The target is a DUF2017 domain-containing protein from Crossiella.

Target sequence: MIFWDRVDGTIIGYCGADQVEWLRQRLTEFAALIDWRTAQYTTDYPLGTELGLPLPAGPSGEPALEFLLRMNLEEDLPEEARLLWEPDFLAWLREGVDHAVRVLPTDGSPIVLHDNPETLRHWNAVLFNLRVAYAVTWVPEVLLHDELPEPPADLRPRYDHARWLWEAVHSLANFADA

Starting minibinder sequence: SEERFRELLERLIEEGADAEEIREAIKGFSREEIYEFARFVFFEYMTNRFLPREIKKQMKRIIKTLLAA

Co-folded model of the target and the binder:
């Protein structure tokens, strides 16, 4: 759990150093996933040639990313809609991941954020989408059920991490709305 | 630019514009401007997770109308 407080135009997040390092590693992996996807972009697609933009030529081939992108775009839109917005969306998330990695402490001090709506919205989006990617990869069951049975002992660490991420997303969202 | 697009989006949402009204509002946009506006609306849709359901529904209508144009 991250405990958030407001102090003089800043937001202070308290959590353990081990949790911060775990989060940094997951954010680094998430950055690599995004970079891997954007490296697939090309201008050889007709719309990409017309607009002069590197665009996705098709699905990425990574289930976690495909699920994440689908969750952020409801399925009743045309397929080409996804191809137009995905580059902007992933670029925005990538910037947020960079920011999060930079501000995460290395010495057990608290997380310090500027108390402004754009920063909080960006951080919340990063944590939410990180949770989605993590869950699809390691514990897809948590995406299907509101309550889970006791996990198998060998999977308990994964369930605990998924829960921690969910709590981090929820605590920041509730705090930002206050 | 972005300011023009934001003002147009807010107006189309506030008015609850249907597809015909949306097409009229973009009458005179170049094809490039239509795509850029669609990208702008998508970005606002994707980055604002907590928008009311009716607002998101209207934004999807705008996007569908723009892409059909």
């Amino acid at each position: 759990m991250i405990f958030w407080d407001r102090v003089d135009g800043t937001i202070i997040g308290y959590c353990g150093a081990d949790q911060v390092e775990w989060l940094r590693q997951r954010l680094t992996e998430f950055a690599a996933l995004i970079d891997w996807r954007t490296a697939q972009y090309t201008t050889d697609y007709p719309l990409g040639t017309e607009l002069g933009l590197p665009l996705p030529a098709g699905p990425s081939g990574e289930p976690a990313l495909e699920f994440l992108l689908r969750m952020n775009l409801e399925e009743d839109l045309p397929e080409e809609a996804r191809l137009l917005w995905e580059p902007d969306f992933l670029a925005w998330l990538r910037e947020g991941v960079d920011h999060a990695v930079r501000v995460l402490p290395t010495d057990g001090s608290p997380i310090v954020l500027h108390d402004n709506p754009e920063t909080l919205r960006h951080w919340n989006a990063v944590l939410f989408n990180l949770r989605v990617a993590y869950a699809v990869t390691w514990v897809p069951e948590v995406l299907l059920h509101d309550e889970l049975p006791e996990p198998p002992a060998d999977l308990r660490p994964r369930y605990d991490h998924a829960r921690w991420l969910w709590e981090a997303v929820h605590s920041l969202a509730n705090f930002a709305d206050a | 630019s972005e300011e023009r697009f934001r003002e147009l989006l807010e107006r189309l949402i506030e008015e609850g514009a249907d597809a015909e009204e949306i097409r009229e509002a973009i009458k005179g946009f170049s094809r490039e401007e239509i795509y850029e506006f669609a990208r702008f609306v998508f970005f606002e849709y994707m980055t604002n997770r907590f928008l009311p359901r009716e607002i998101k529904k209207q934004m999807k209508r705008i996007i569908k109308t723009l892409l059909a144009a």

All structures and binding outcomes described here are computed predictions, and none has been tested by experiment.

Should the edit of binder arginine 53 to proline be adopted, the target is predicted to be held about as tightly. Neither side chain at this position in helix 4 makes a lasting contact with the target, which probably explains the tolerance. The starting design remains the baseline.

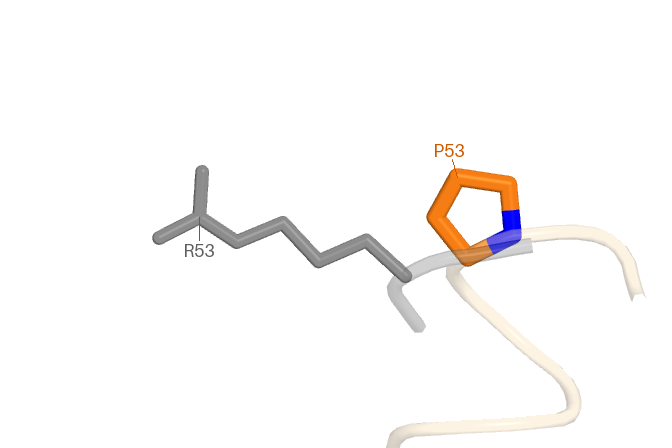
Arginine 53 to proline, with the old side chain gray and the new one orange; target residues, blue in close-ups, are too distant to appear here. Throughout, dashed lines are the polar contacts of just the one model drawn; a bond that most other predictions lack is treated as absent in the text.

Changing binder tyrosine 35 to methionine and threonine 47 to aspartate brings a predicted loss in complex formation. In the baseline, these helix 3 residues meet nonpolar surfaces: Tyr35 lies against target Leu47, Leu51 and Leu84, and Thr47 against target Trp92. The variant cannot be placed reliably, and either the missing ring or the new charge could be responsible.

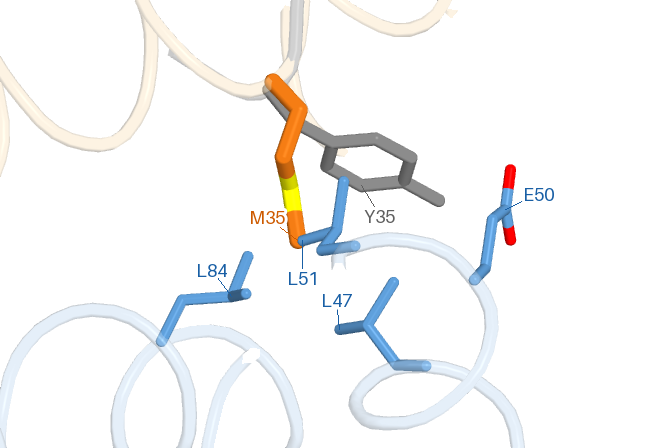
Tyrosine 35 to methionine, overlaid on the baseline pose, with target Leu47, Glu50, Leu51 and Leu84.

The model suggests that changing binder phenylalanine 43 to leucine and asparagine 48 to leucine leaves affinity lower than before. Phe43 in helix 3 rests against target Asp88 and Trp92, while Asn48 in the following loop hydrogen-bonds to target Arg121. Leucine offers neither an aromatic face nor a polar group, but the variant's pose is uncertain and the edits cannot be separated.

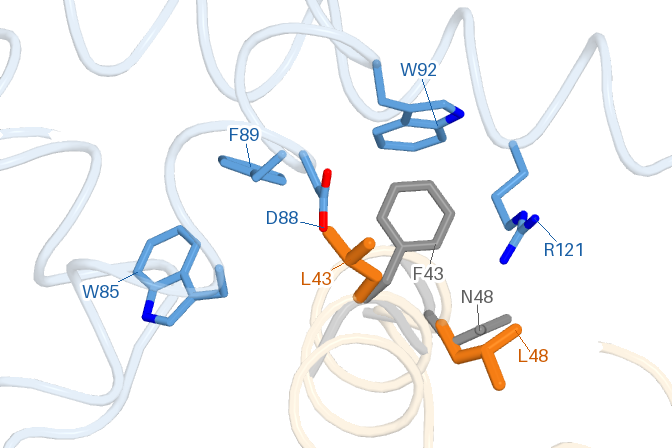
Phenylalanine 43 and asparagine 48 to leucine, overlaid on the baseline pose, near target Asp88, Trp92 and Arg121.

Should binder lysine 56 be changed to arginine, the modelled hold on the target stays about the same. Lys56 in helix 4 has no stable partner, whereas Arg56 forms a salt bridge with target Glu74. Binder Lys60 loses its own bridge to that glutamate, so one pairing appears simply to replace another. The edit is not kept.

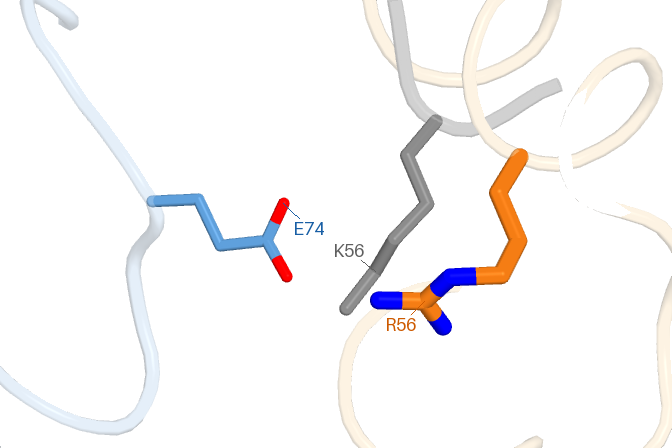
Lysine 56 to arginine, with target Glu74.

For binder phenylalanine 50 to glutamate with lysine 60 to glutamate, the computed consequence is a loss of binding. Loop residue Phe50 only grazes target Asn124 and Ala173, while Lys60 pairs with target Glu74. Reversing that charge could create repulsion, although the variant yields no dependable structure and the loop edit may also contribute.

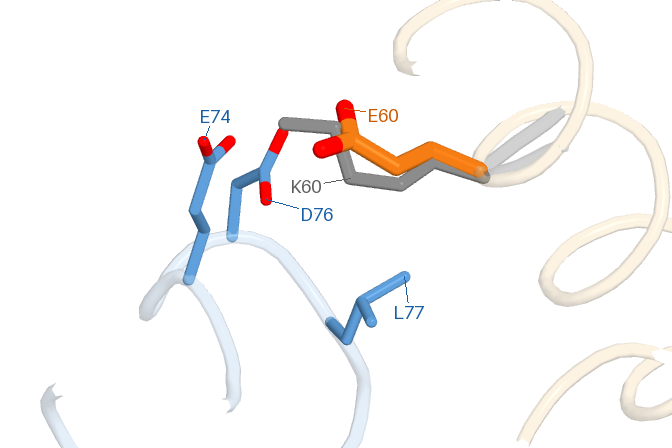
Lysine 60 to glutamate, overlaid on the baseline pose, with target Glu74, Asp76 and Leu77.

According to the model, changing binder arginine 31 to glutamine and phenylalanine 43 to tyrosine lowers affinity. The first edit removes the helix 3 charge that pairs with target Glu50. The second adds a hydroxyl to the ring beside target Asp88 and Trp92, where room may be limited. With the variant's placement unresolved, both explanations stay open.

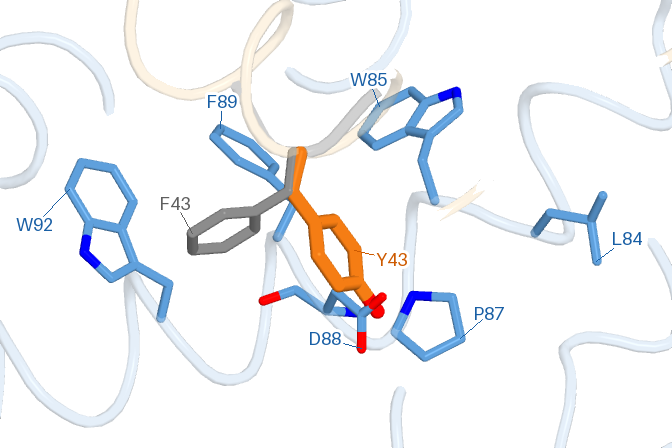
Phenylalanine 43 to tyrosine, overlaid on the baseline pose, near target Trp85, Asp88, Phe89 and Trp92.

Should binder tyrosine 35 to arginine and arginine 39 to isoleucine be adopted, the target is expected to be held more weakly. Both original helix 3 residues touch target Leu84, and Arg39 also forms a salt bridge with target Asp88. No reliable complex emerges, plausibly because the edits bring charge to a leucine patch while removing it opposite an aspartate.

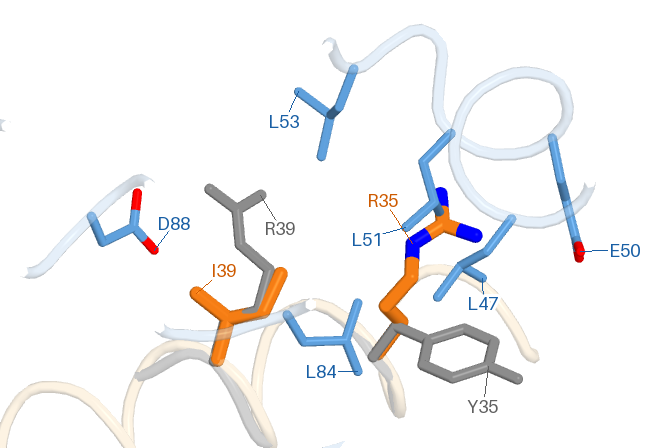
Tyrosine 35 to arginine and arginine 39 to isoleucine, overlaid on the baseline pose, near target Leu47, Leu51, Leu84 and Asp88.

Changing binder arginine 49 to methionine and lysine 64 to methionine gives a predicted loss in binding. In the baseline, loop residue Arg49 leans on target Phe128, and Lys64 in helix 4 touches target Leu77 and pairs with target Asp76. Methionine keeps a long, flexible chain but cannot form a salt bridge. The variant has no trustworthy pose, so the cost of each edit is unknown.

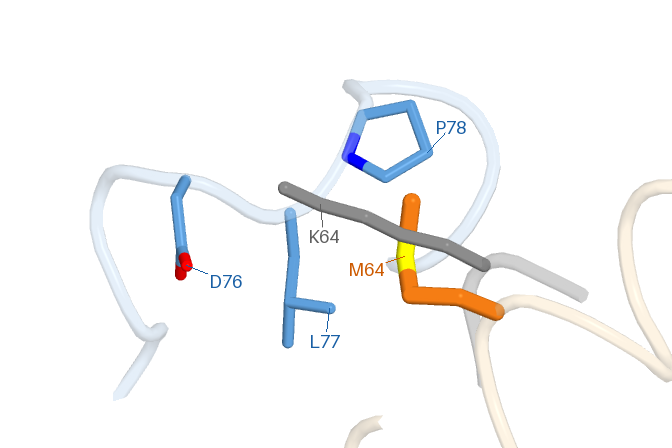
Lysine 64 to methionine, with target Asp76, Leu77 and Pro78.

The model suggests that changing binder lysine 60 to methionine and lysine 64 to glutamate leaves affinity far higher than before. Position 60 gives up its salt bridge with target Glu74 and settles against target Glu75 and Leu77. Position 64 loses target Asp76 and Leu77 and now sits near the like charge of target Glu75.

Elsewhere, binder Tyr45 gains a hydrogen bond to the backbone of target Leu73, binder Phe42 exchanges target Ala81 for Leu84, and binder Arg31 loses its bridge to target Glu50. Nonpolar packing by methionine may outweigh an awkward charge, though this variant alone cannot show that. It becomes the baseline, with both edits carried forward.

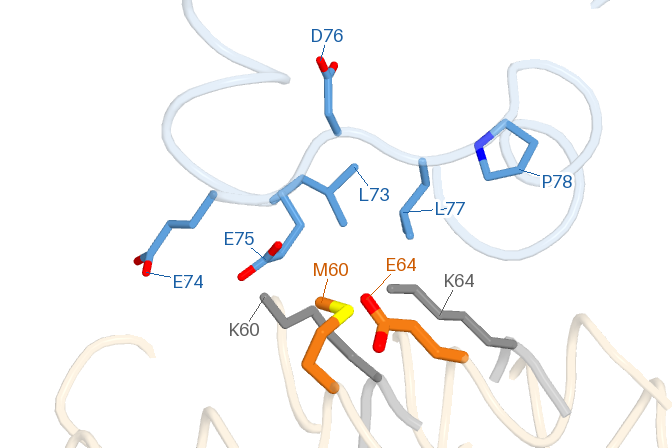
Lysine 60 to methionine and lysine 64 to glutamate, with target Leu73 through Pro78.

Should binder phenylalanine 42 be changed to leucine, the target is predicted to be held far more weakly. From helix 3, Phe42 reaches a hydrophobic cluster of target Leu73, Leu77, Leu84 and Trp85, whereas Leu42 meets only target Ala81. Binder Tyr45 also loses target Leu73, and binder Met46 loses target Asn72. Polar links gained from binder Arg31 to target Glu50 and binder Tyr35 to target Glu80 apparently cannot replace the ring. The baseline stands.

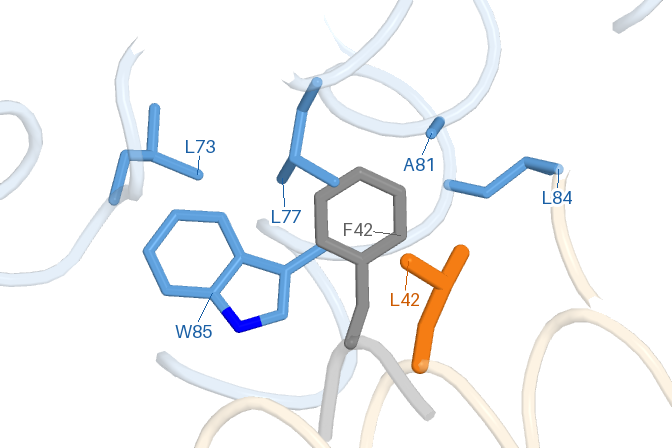
Phenylalanine 42 to leucine, with target Leu73, Leu77, Ala81, Leu84 and Trp85.

For binder leucine 67 to tyrosine, the modelled consequence is a large loss in complex formation. Leu67, near the end of helix 4, sits against target Ala81. The variant cannot be positioned with confidence, which suggests that this spot does not accommodate a longer aromatic side chain with a polar tip.

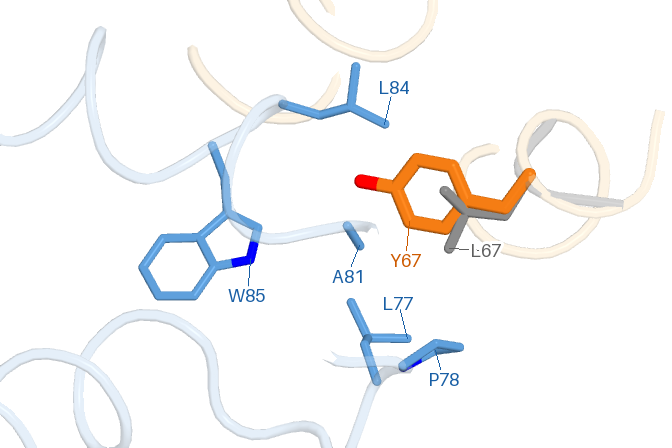
Leucine 67 to tyrosine, overlaid on the baseline pose, near target Leu77, Ala81 and Leu84.

The model indicates that changing binder glutamate 64 to lysine raises affinity. Where Glu64 faces the like charge of target Glu75, lysine forms a salt bridge and lays its aliphatic stem against target Leu77. This reversion becomes the baseline. It also shows that the earlier predicted gain comes from Met60 and arises despite Glu64.

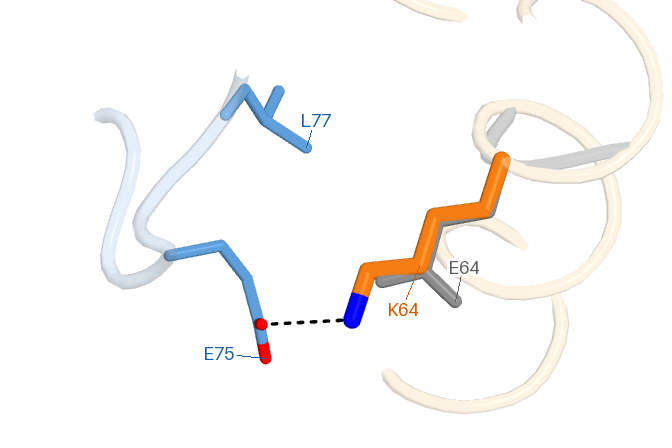
Glutamate 64 to lysine, with target Glu75 and Leu77.

Should binder methionine 60 to asparagine be adopted, a much weaker hold on the target is expected. Met60 fits against target Glu75 and Leu77, which the shorter, polar asparagine scarcely reaches. Binder Arg31 and Tyr35 regain target Glu50 and Leu51, respectively, without making up the difference. Since lysine also fares less well here, the site seems to reward length and nonpolar character together.

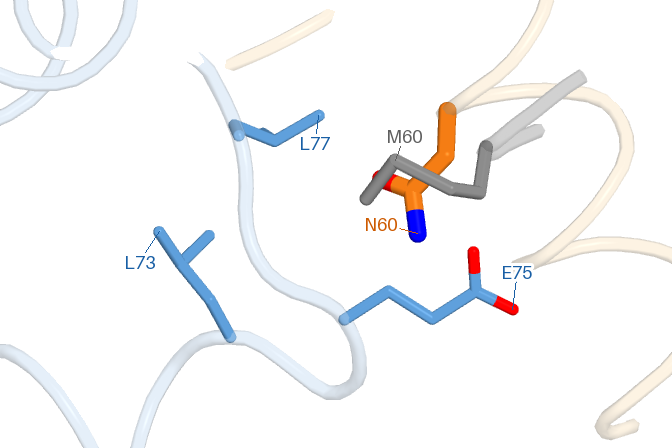
Methionine 60 to asparagine, with target Leu73, Glu75 and Leu77.

Changing binder glutamate 32 to arginine and arginine 49 to proline results in a computed loss of binding. Position 32 in helix 3 has no persistent target contact in either form. Pro49 touches target Arg121 instead of Phe128, while binder Asn48 and Phe50 lose their packing against target Arg121 and Asn124, respectively. Proline may reshape the loop, although an effect of the charge reversal is not excluded.

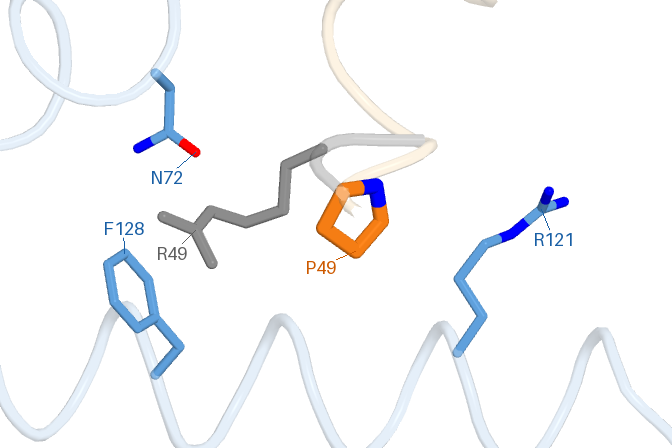
Arginine 49 to proline, with target Asn72, Arg121 and Phe128.

The model suggests that changing binder methionine 46 to isoleucine leaves affinity lower than before. Met46 in helix 3 lies among target Asn72, Leu73, Trp85 and Phe89. Isoleucine keeps all but Leu73, and binder Phe50 parts from target Asn124. A shorter, β-branched side chain probably follows this surface less closely than flexible methionine does.

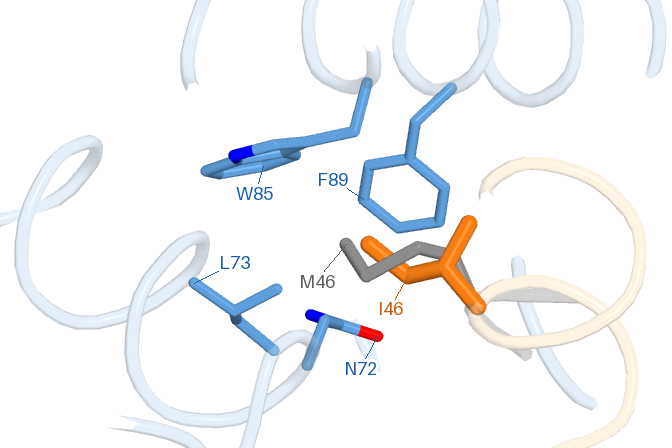
Methionine 46 to isoleucine, with target Asn72, Leu73, Trp85 and Phe89.

Should binder arginine 39 be changed to histidine, the predicted grip on the target weakens sharply. Arginine both lies along target Leu84 and pairs with target Asp88. Histidine is shorter and mostly uncharged at neutral pH, so it probably cannot fill both roles, though the variant gives no reliable structure to confirm this.

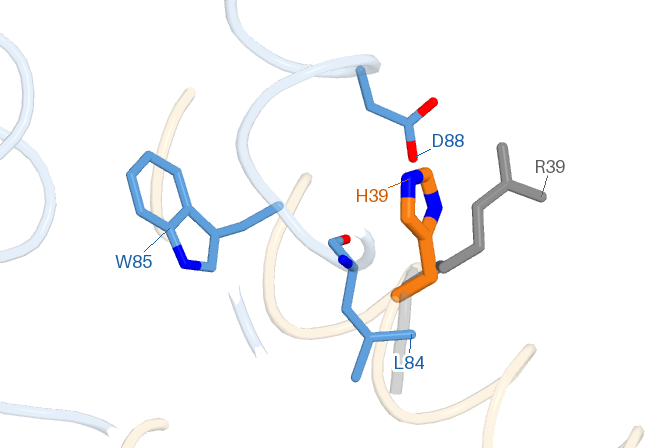
Arginine 39 to histidine, overlaid on the baseline pose, with target Leu84, Trp85 and Asp88.

For binder tyrosine 35 to valine with leucine 67 to arginine, the predicted consequence is a large loss in binding. In the baseline, Tyr35 covers target Leu84 and Leu67 meets target Ala81. Valine may fall short of its partner, and arginine brings length and charge to a position where tyrosine also does poorly. The pose is uncertain, and neither edit can be singled out.

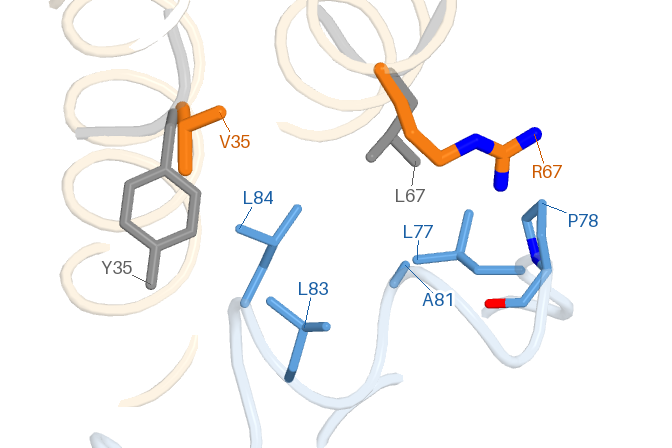
Leucine 67 to arginine and tyrosine 35 to valine, overlaid on the baseline pose, near target Leu77, Ala81, Leu83 and Leu84.

The best design overall is the baseline carrying Met60 and the restored Lys64. It differs from the start only by lysine 60 to methionine, yet is predicted to bind far better, with a confidently modelled interface.

Final sequence: SEERFRELLERLIEEGADAEEIREAIKGFSREEIYEFARFVFFEYMTNRFLPREIKKQMMRIIKTLLAA

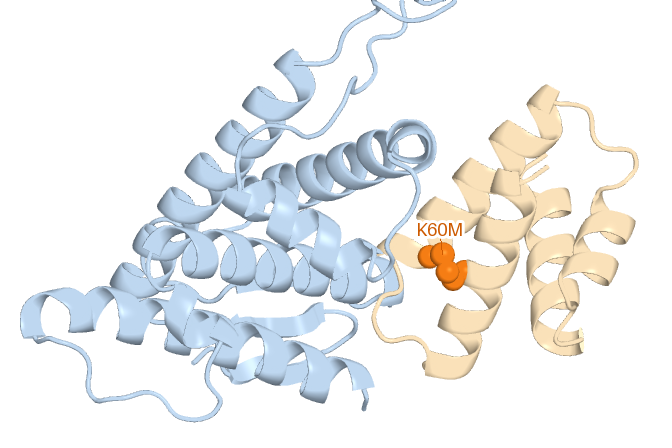
The final complex, with the target pale blue, the binder pale orange and the side chain from the lysine 60 to methionine edit as orange spheres.

The predictions favor a binder that covers the target's hydrophobic surface around Leu73, Leu77, Ala81, Leu84, Trp85 and Phe89 with closely matched side chains. Single edits support an aromatic ring at binder position 42, flexible methionines at 46 and 60, and a compact leucine at 67. Alongside this core, they favor long, positively charged residues, with binder Arg39 facing target Asp88 and binder Lys64 facing target Glu75.

Binder Tyr35 on target Leu84, binder Phe43 and Thr47 on target Trp92, and the binder loop from Asn48 to Phe50 also seem worth keeping, although the evidence comes from paired edits. In the final model, binder Tyr45 adds a hydrogen bond to the backbone of target Leu73, and binder Lys56 pairs with target Glu74. On the binder, the predictions argue against shrinking position 42, branching at 46, a short polar residue at 60, extra bulk at 67, histidine at 39 and a negative charge at 64.